Picture a surface that asks for two opposite things at once. Its middle is built from strands lined with valine, isoleucine and tryptophan, which favor greasy, well-fitted partners. Around them lie acids and bases in close company, and turns whose backbone can take part in hydrogen bonds. A binder has to cover the first without burying a stray charge, and answer the second without setting like against like.

The target was a bacterial DapH/DapD/GlmU-related protein, and the binder was a minibinder of 92 residues. No binding was measured for anything described here: structures and outcomes alike were computed.

Target sequence: MKRGCTILDAAPITIGDNCLLASGVVISTAGHPLDPVERAKGEEFAQAITIGNDVWFGANVTVCPGVTIGDNVVVGAGSVVVKDLPANSVCVGSPAKPIRYLQDGERKP

Starting binder sequence: SHFDFYNMSIESAVELMLEITEYYAEEGGLKSEEGVNELTSVLEDLKDGKISISEADDMMYDLYEKYGEDDEQFAALIDMFLEMLFVLRRNQ

Co-folded model of the target and the binder:
Amino acid sequence: MKRGCTILDAAPITIGDNCLLASGVVISTAGHPLDPVERAKGEEFAQAITIGNDVWFGANVTVCPGVTIGDNVVVGAGSVVVKDLPANSVCVGSPAKPIRYLQDGERKP
Amino acid sequence: SHFDFYNMSIESAVELMLEITEYYAEEGGLKSEEGVNELTSVLEDLKDGKISISEADDMMYDLYEKYGEDDEQFAALIDMFLEMLFVLRRNQ
């Protein structure tokens, strides 16, 4: 059973080529900054999100405001992405963090 | 260097699925040890060539039905893995 994705683009969201988003992925530029000064600005709680090429999002992943995700990243199902994710990595958890890097060996026949 | 998920081998895809499953099993976010064991068994059988991608797909739908209704994280894993199996099937 698949659910749709939710994109809240109060600020720009850039998504590269060949990305796959499983059910229930939320990409939101809107949220509460931790900085009290930024939070007090009201409706401008939005920060841009940049997602590279060949990013694979598992089901129910949440991408928080202001993050940059590099190219060739796998984000495990149920993860919450609160900070930038390095290219060529498998990232999981809440908060999401790299558990390993993708290598040429993964295509070995 | 550029890595292409859409040309990933079955072995590499299963390794990723196992790593993600193991992470959440260890973290304690999955409610059923039996569900984890059955999912892991499907993934190992697929990696070893004991079942086809189509058979793994059917078995994962069964696991979703059995464990997913009361375990949102398990259901999310299955949803992700079904998408990965769809891509693998396309590459055959």

Three parts of the starting binder faced the target: its opening loop, helix 1 and helix 4. This was our first template. Each design was compared with the template of the moment, which was replaced only when a design was predicted to do better.

We began with two changes together, F5R in the binder's opening loop and I20P in helix 1. F5 had packed on target D54, V55, W56 and V74; I20 had packed on target G76 and V92. The pair was expected to be a weaker binder, so the template stayed. Neither new side chain could be placed with confidence. Losing two greasy side chains probably hurt, though we could not divide the blame.

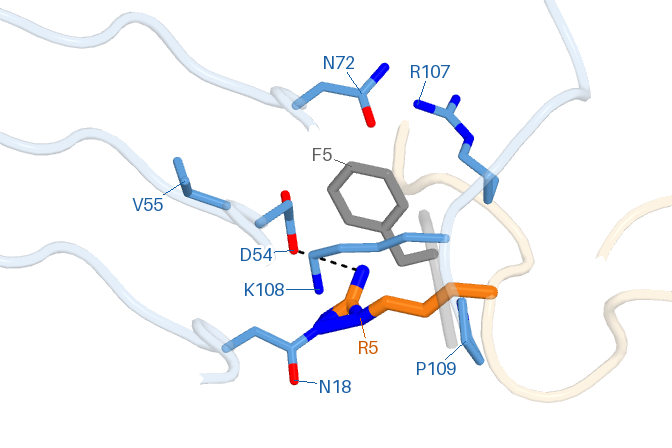
Close-up of F5R, with the old side chain in gray, the new one in orange and target residues in blue, among them D54, V55 and N72. In every panel, a dashed line is a polar contact in that particular model; only those that persist from model to model count as bonds in the text.

Next came Y23K, a single change in helix 1. Y23 had lain against target V92, G93 and I99. With lysine there, the design was expected to be a weaker binder than the template, which we kept. No reliable position emerged for K23. The likely reason is that a charged chain was a poor substitute for an aromatic ring beside valine and isoleucine.

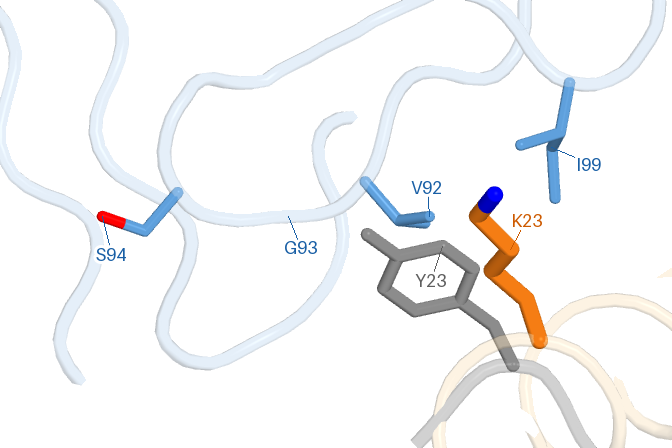
Close-up of Y23K, with target V92, G93, S94 and I99.

We then returned to position 20 with I20R alone. The isoleucine's neighbors were still target G76 and V92. Again a weaker binder was expected, and the template held. R20 had no dependable placement. Here the change stood by itself, and the plain inference is that a positive charge was unwelcome in a nonpolar spot.

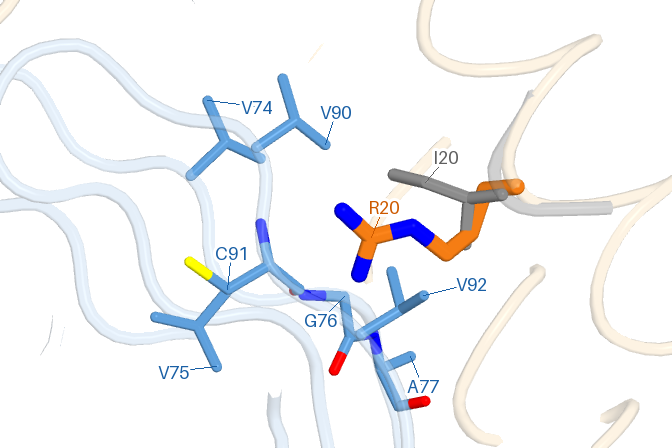
Close-up of I20R, laid onto the earlier design's pose, with target V74, G76, V90 and V92.

The following design joined N7L, in the opening loop, to L16F, in helix 1. N7 had made only slight contact with target R107, while L16 had packed on target V90. The prediction was for weaker binding than the template's, so neither change was carried forward. The new side chains could not be located with any certainty. Phenylalanine may have been too large beside V90, but N7L came along with it and the two effects could not be separated.

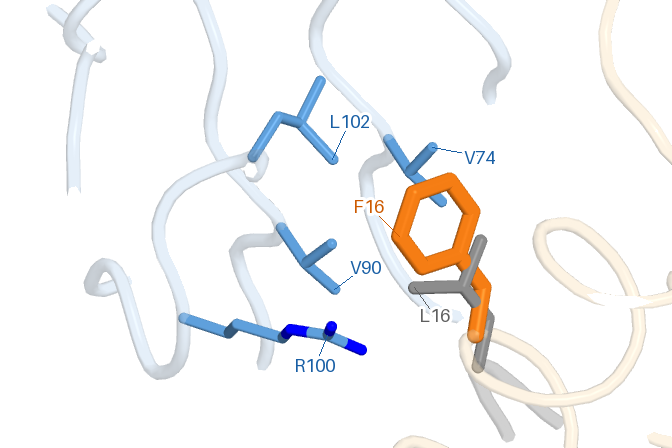
Close-up of L16F, with target V74, V90, R100 and L102.

On helix 4 we tried Q73R. The glutamine's side chain had hydrogen-bonded to the backbone of target A77. Arginine in its place was expected to give a weaker binder, and the template stayed as it was. R73 was not confidently placed. Arginine is longer and charged, so it probably did not stand in for the neutral glutamine at this hydrogen bond.

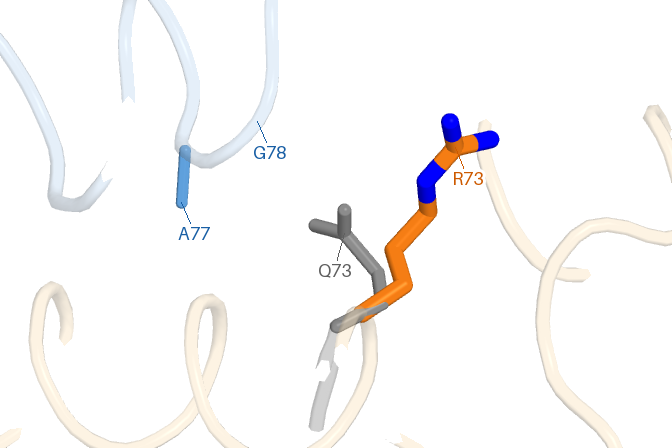
Close-up of Q73R, with target A77 and G78.

Two changes came next, Y24K in helix 1 and E83N in helix 4. Y24 had been busy: it packed on target A77, and its side chain hydrogen-bonded to the backbone of target A77 and G93 and to S79. E83 had packed on target K2 and formed a salt bridge with it. Compared with the template, this design was expected to be a weaker binder, and it was set aside. Neither replacement had a trustworthy pose. Asparagine carries no charge to pair with K2, and lysine lacks tyrosine's ring; either loss might have mattered.

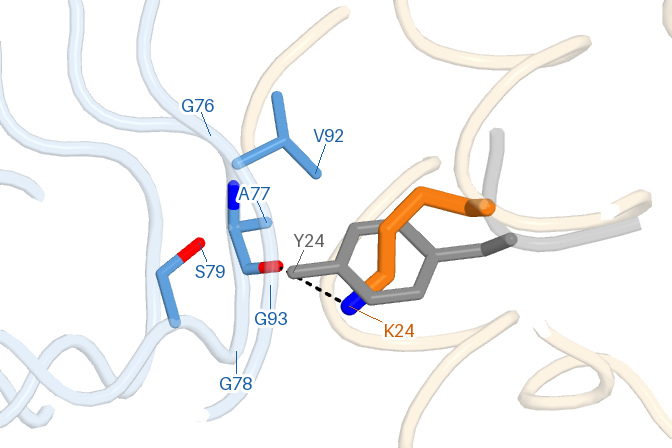
Close-up of Y24K, with target A77, G78, S79, V92 and G93.

Staying on helix 4, we combined D79L with V87M. D79 had packed on target A59, and V87 on target W56. The combination was expected to be a weaker binder, leaving the template unchanged. Where L79 and M87 would sit remained unclear. Both new side chains are nonpolar, so greasiness alone evidently was not enough, but the contacts did not show which change did the harm.

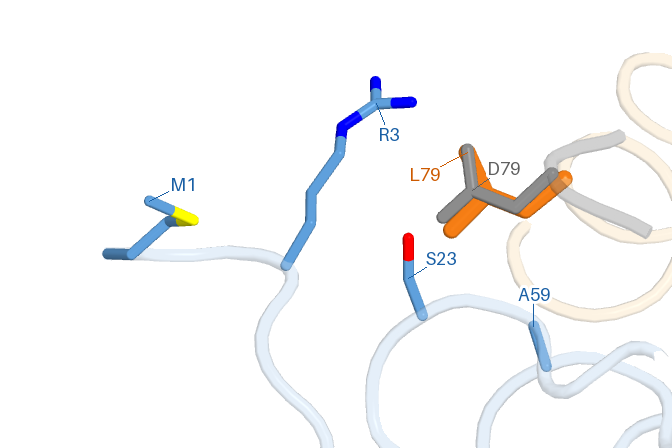
Close-up of D79L, with target M1, R3, S23 and A59.

What would a more flexible greasy chain do at position 20? We paired I20M with Y6N in the opening loop. I20 had packed on target G76 and V92, and Y6 on target N18. This design was expected to bind about as well as the template, and the template was retained. M20 touched target G76, V90, V92 and I99 only lightly, and N6 held no steady contact. Y24 also lost its hydrogen bonds to S79 and to the backbone of G93. Why the balance came out even was not clear from the contacts.

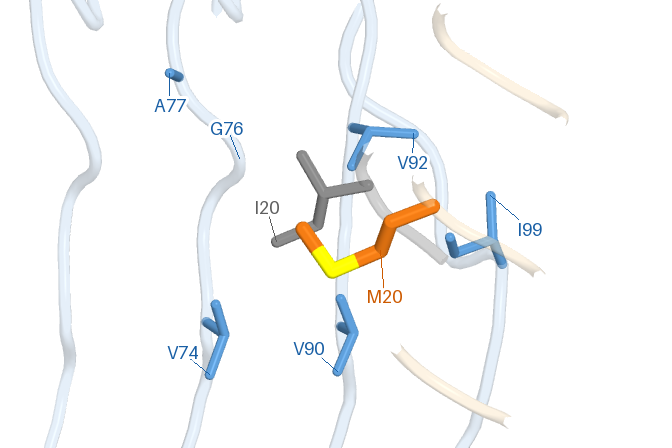
Close-up of I20M, with target V74, G76, V90, V92 and I99.

L16Q put a polar side chain at the helix 1 position that had packed on target V90. A weaker binder than the template was the expected result, so leucine remained. Q16 could not be positioned reliably. Glutamine is polar and V90 is not, which is probably reason enough.

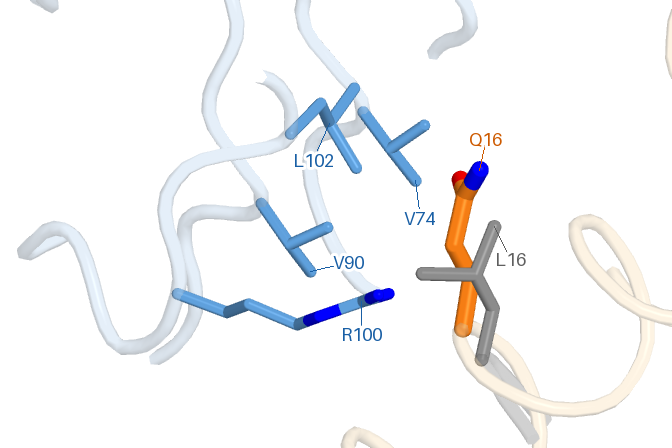
Close-up of L16Q, with target V74, V90, R100 and L102.

A76F tested size on helix 4. The small A76 had packed on target A59 and N60. With phenylalanine, the design was expected to be a weaker binder, and we went on with the same template. The ring had no settled pose. The simplest inference is that there was too little room for it.

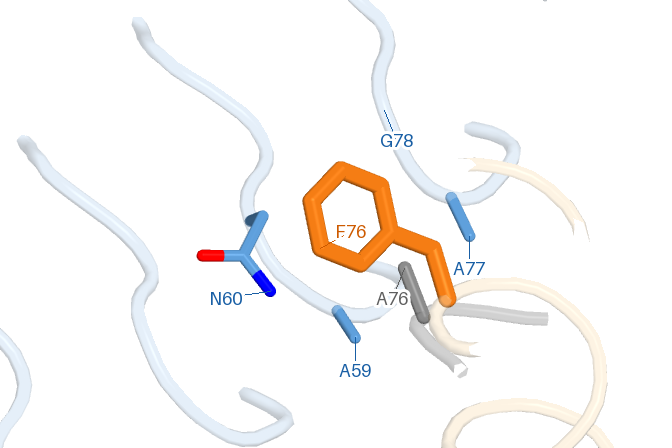
Close-up of A76F, with target A59, N60, A77 and G78.

Two helix 1 changes followed, E19R and Y24I. E19 had packed on target R100 and formed a salt bridge with it; Y24 had packed on target A77 and hydrogen-bonded to S79 and to the backbone of A77 and G93. Weaker binding than the template's was predicted, and both changes were dropped. Neither side chain was placed with confidence. E19R set positive against positive at R100, a likely cost, although Y24I also gave up a side chain that could hydrogen-bond.

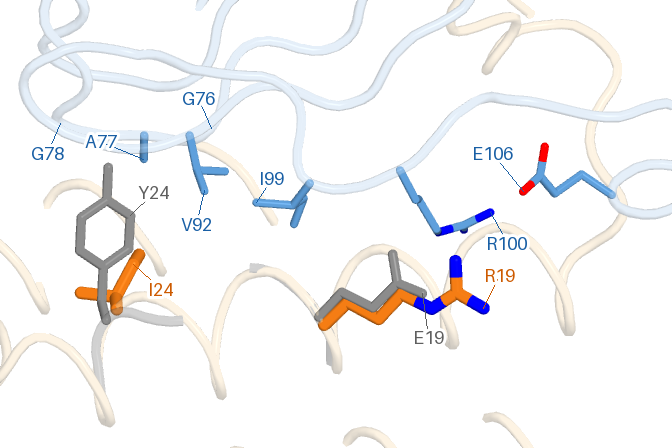
Close-up of Y24I and E19R, laid onto the earlier design's pose, with target A77, V92, I99, R100 and E106.

We then paired I20M in helix 1 with M80Q in helix 4. I20 had packed on target G76 and V92, and M80 on target G58, G76 and A77. The design was expected to be a stronger binder, and it became the new template, carrying both changes. M20 packed on V92, while Q80 packed on G58 and G76 and its side chain hydrogen-bonded to the backbone of V75 and A77. Those polar contacts may have helped, but M80Q was never tested alone.

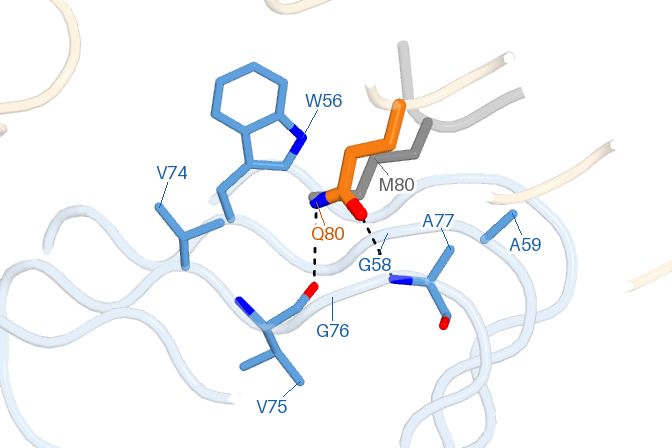
Close-up of M80Q, with target W56, G58, V75, G76 and A77.

On that template we tried M20L. M20 had packed on target V92. Little separated the two: the leucine version was expected to be neither stronger nor weaker, and methionine stayed. L20 only grazed target V74, G76, V90 and V92. Both side chains are nonpolar and similar in size, which probably explains the tie.

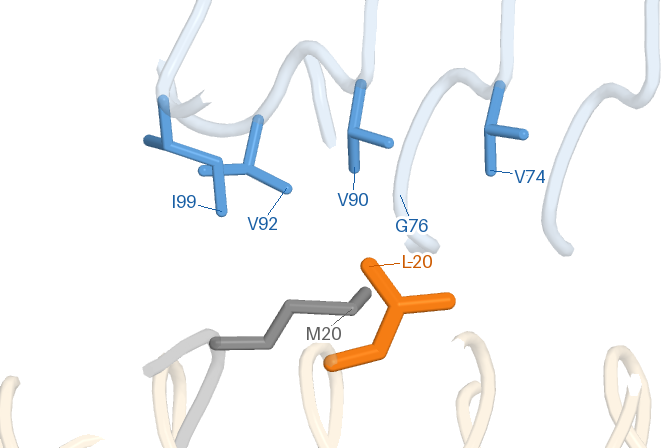
Close-up of M20L, with target V74, G76, V90, V92 and I99.

Y6R came next, in the opening loop. In this template Y6 had no steady contact with the target. The arginine design was expected to be a stronger binder, and we took it as the template. R6 packed on target N18, hydrogen-bonded to its backbone, and formed a salt bridge with target D54. A positive charge near an acid is the likely gain.

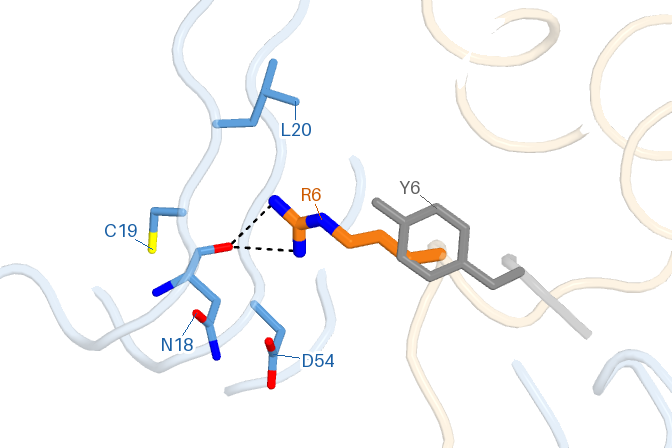
Close-up of Y6R, with target N18, C19, L20 and D54.

With R6 in place, we returned to helix 1 for M20Y. M20 had packed on target V90 and V92. This design was expected to be a far weaker binder, so M20 stayed. Yet Y20 packed on target V74, G76, V90, V92 and I99, and its side chain hydrogen-bonded to the backbone of V74, G76 and C91. Such contacts look generous, and they do not explain the large predicted loss.

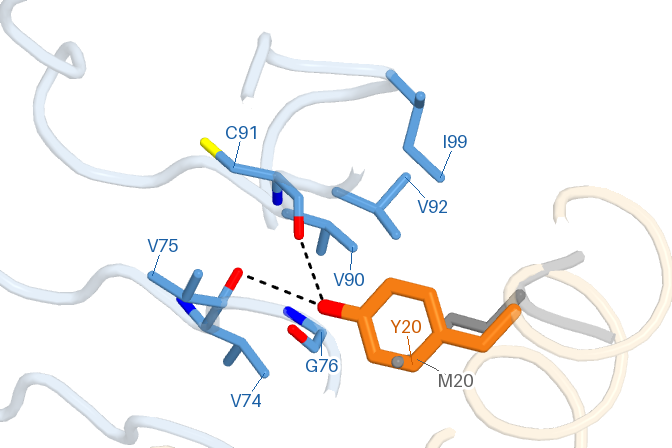
Close-up of M20Y, with target V74, G76, V90, C91, V92 and I99.

R6A then asked how much the arginine mattered. R6 had packed on target N18, hydrogen-bonded to its backbone and bridged to D54. Its removal was expected to leave a weaker binder than the template, and R6 was kept. A6 had no steady contact with the target. Alanine is too short and has no charge to replace what arginine offered, a likely reason for the loss.

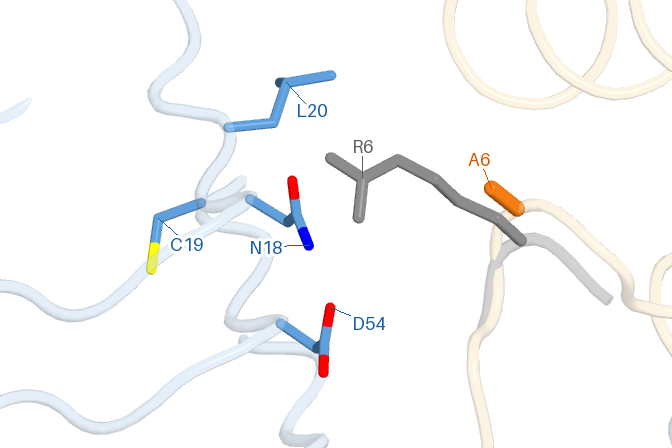
Close-up of R6A, with target N18, C19, L20 and D54.

D4N changed an acid in the opening loop to its neutral counterpart. D4 had packed on target D54, with the two negative charges close together. The asparagine design was expected to be a stronger binder than the template, and it replaced it. N4 still packed on D54 and now hydrogen-bonded to it. S9 and S12 gained side-chain hydrogen bonds to the backbone of E106, while R6 lost its salt bridge with D54. Relief of the like-charge clash is the likely reason.

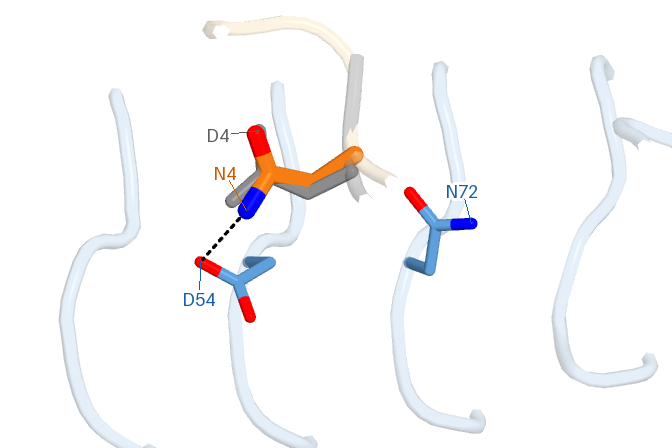
Close-up of D4N, with target D54 and N72.

That was the last design, and the best overall. It carried D4N, Y6R, I20M and M80Q, and was expected to be a far stronger binder than the starting one.

Final binder sequence: SHFNFRNMSIESAVELMLEMTEYYAEEGGLKSEEGVNELTSVLEDLKDGKISISEADDMMYDLYEKYGEDDEQFAALIDQFLEMLFVLRRNQ

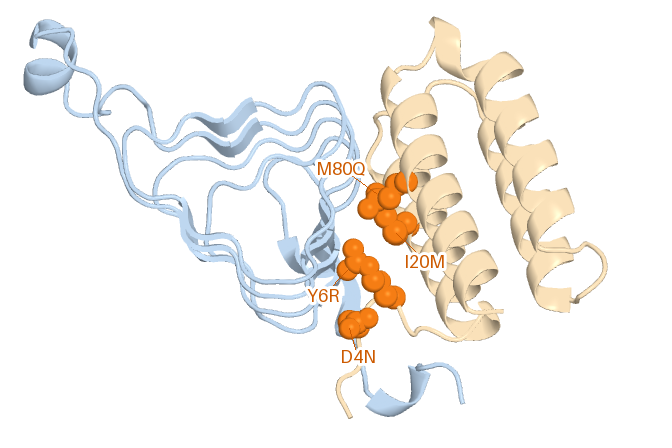
The whole final complex, with the target in pale blue, the binder in pale orange and the side chains that differ from the start as orange spheres.

So what did this target want, as far as predictions can say? Along helix 1, they favored greasy side chains facing the valines. Position 16 kept leucine near target V90; glutamine lost by itself, and phenylalanine lost in company with N7L. Position 20 accepted isoleucine, methionine or leucine, but not arginine, and tyrosine fared worst despite its many contacts. Position 23 favored tyrosine over lysine beside V92, G93 and I99.

Helix 4 called for neat, polar contact with the target's turns. Q73 was favored over arginine at the backbone of A77, and A76 over bulky phenylalanine near A59 and N60. Q80 suited the backbone of V75 and A77, though its benefit was never separated from that of I20M.

In the opening loop, charge was the guide. The predictions favored arginine at position 6, where it reached the backbone of target N18 even after its salt bridge with D54 was gone, and neutral asparagine at position 4, next to D54. F3 and F5 supplied greasy contact there; F5R lost, but only alongside I20P.

Some lessons stay tentative. E19 paired with target R100, and Y24 hydrogen-bonded to the backbone of A77, so keeping both seems prudent, but they were only ever changed along with something else. What the predictions advised against most clearly was a positive charge among the valines, a large ring where alanine fits, and an acid facing D54. They also advised against trusting a long list of contacts on its own.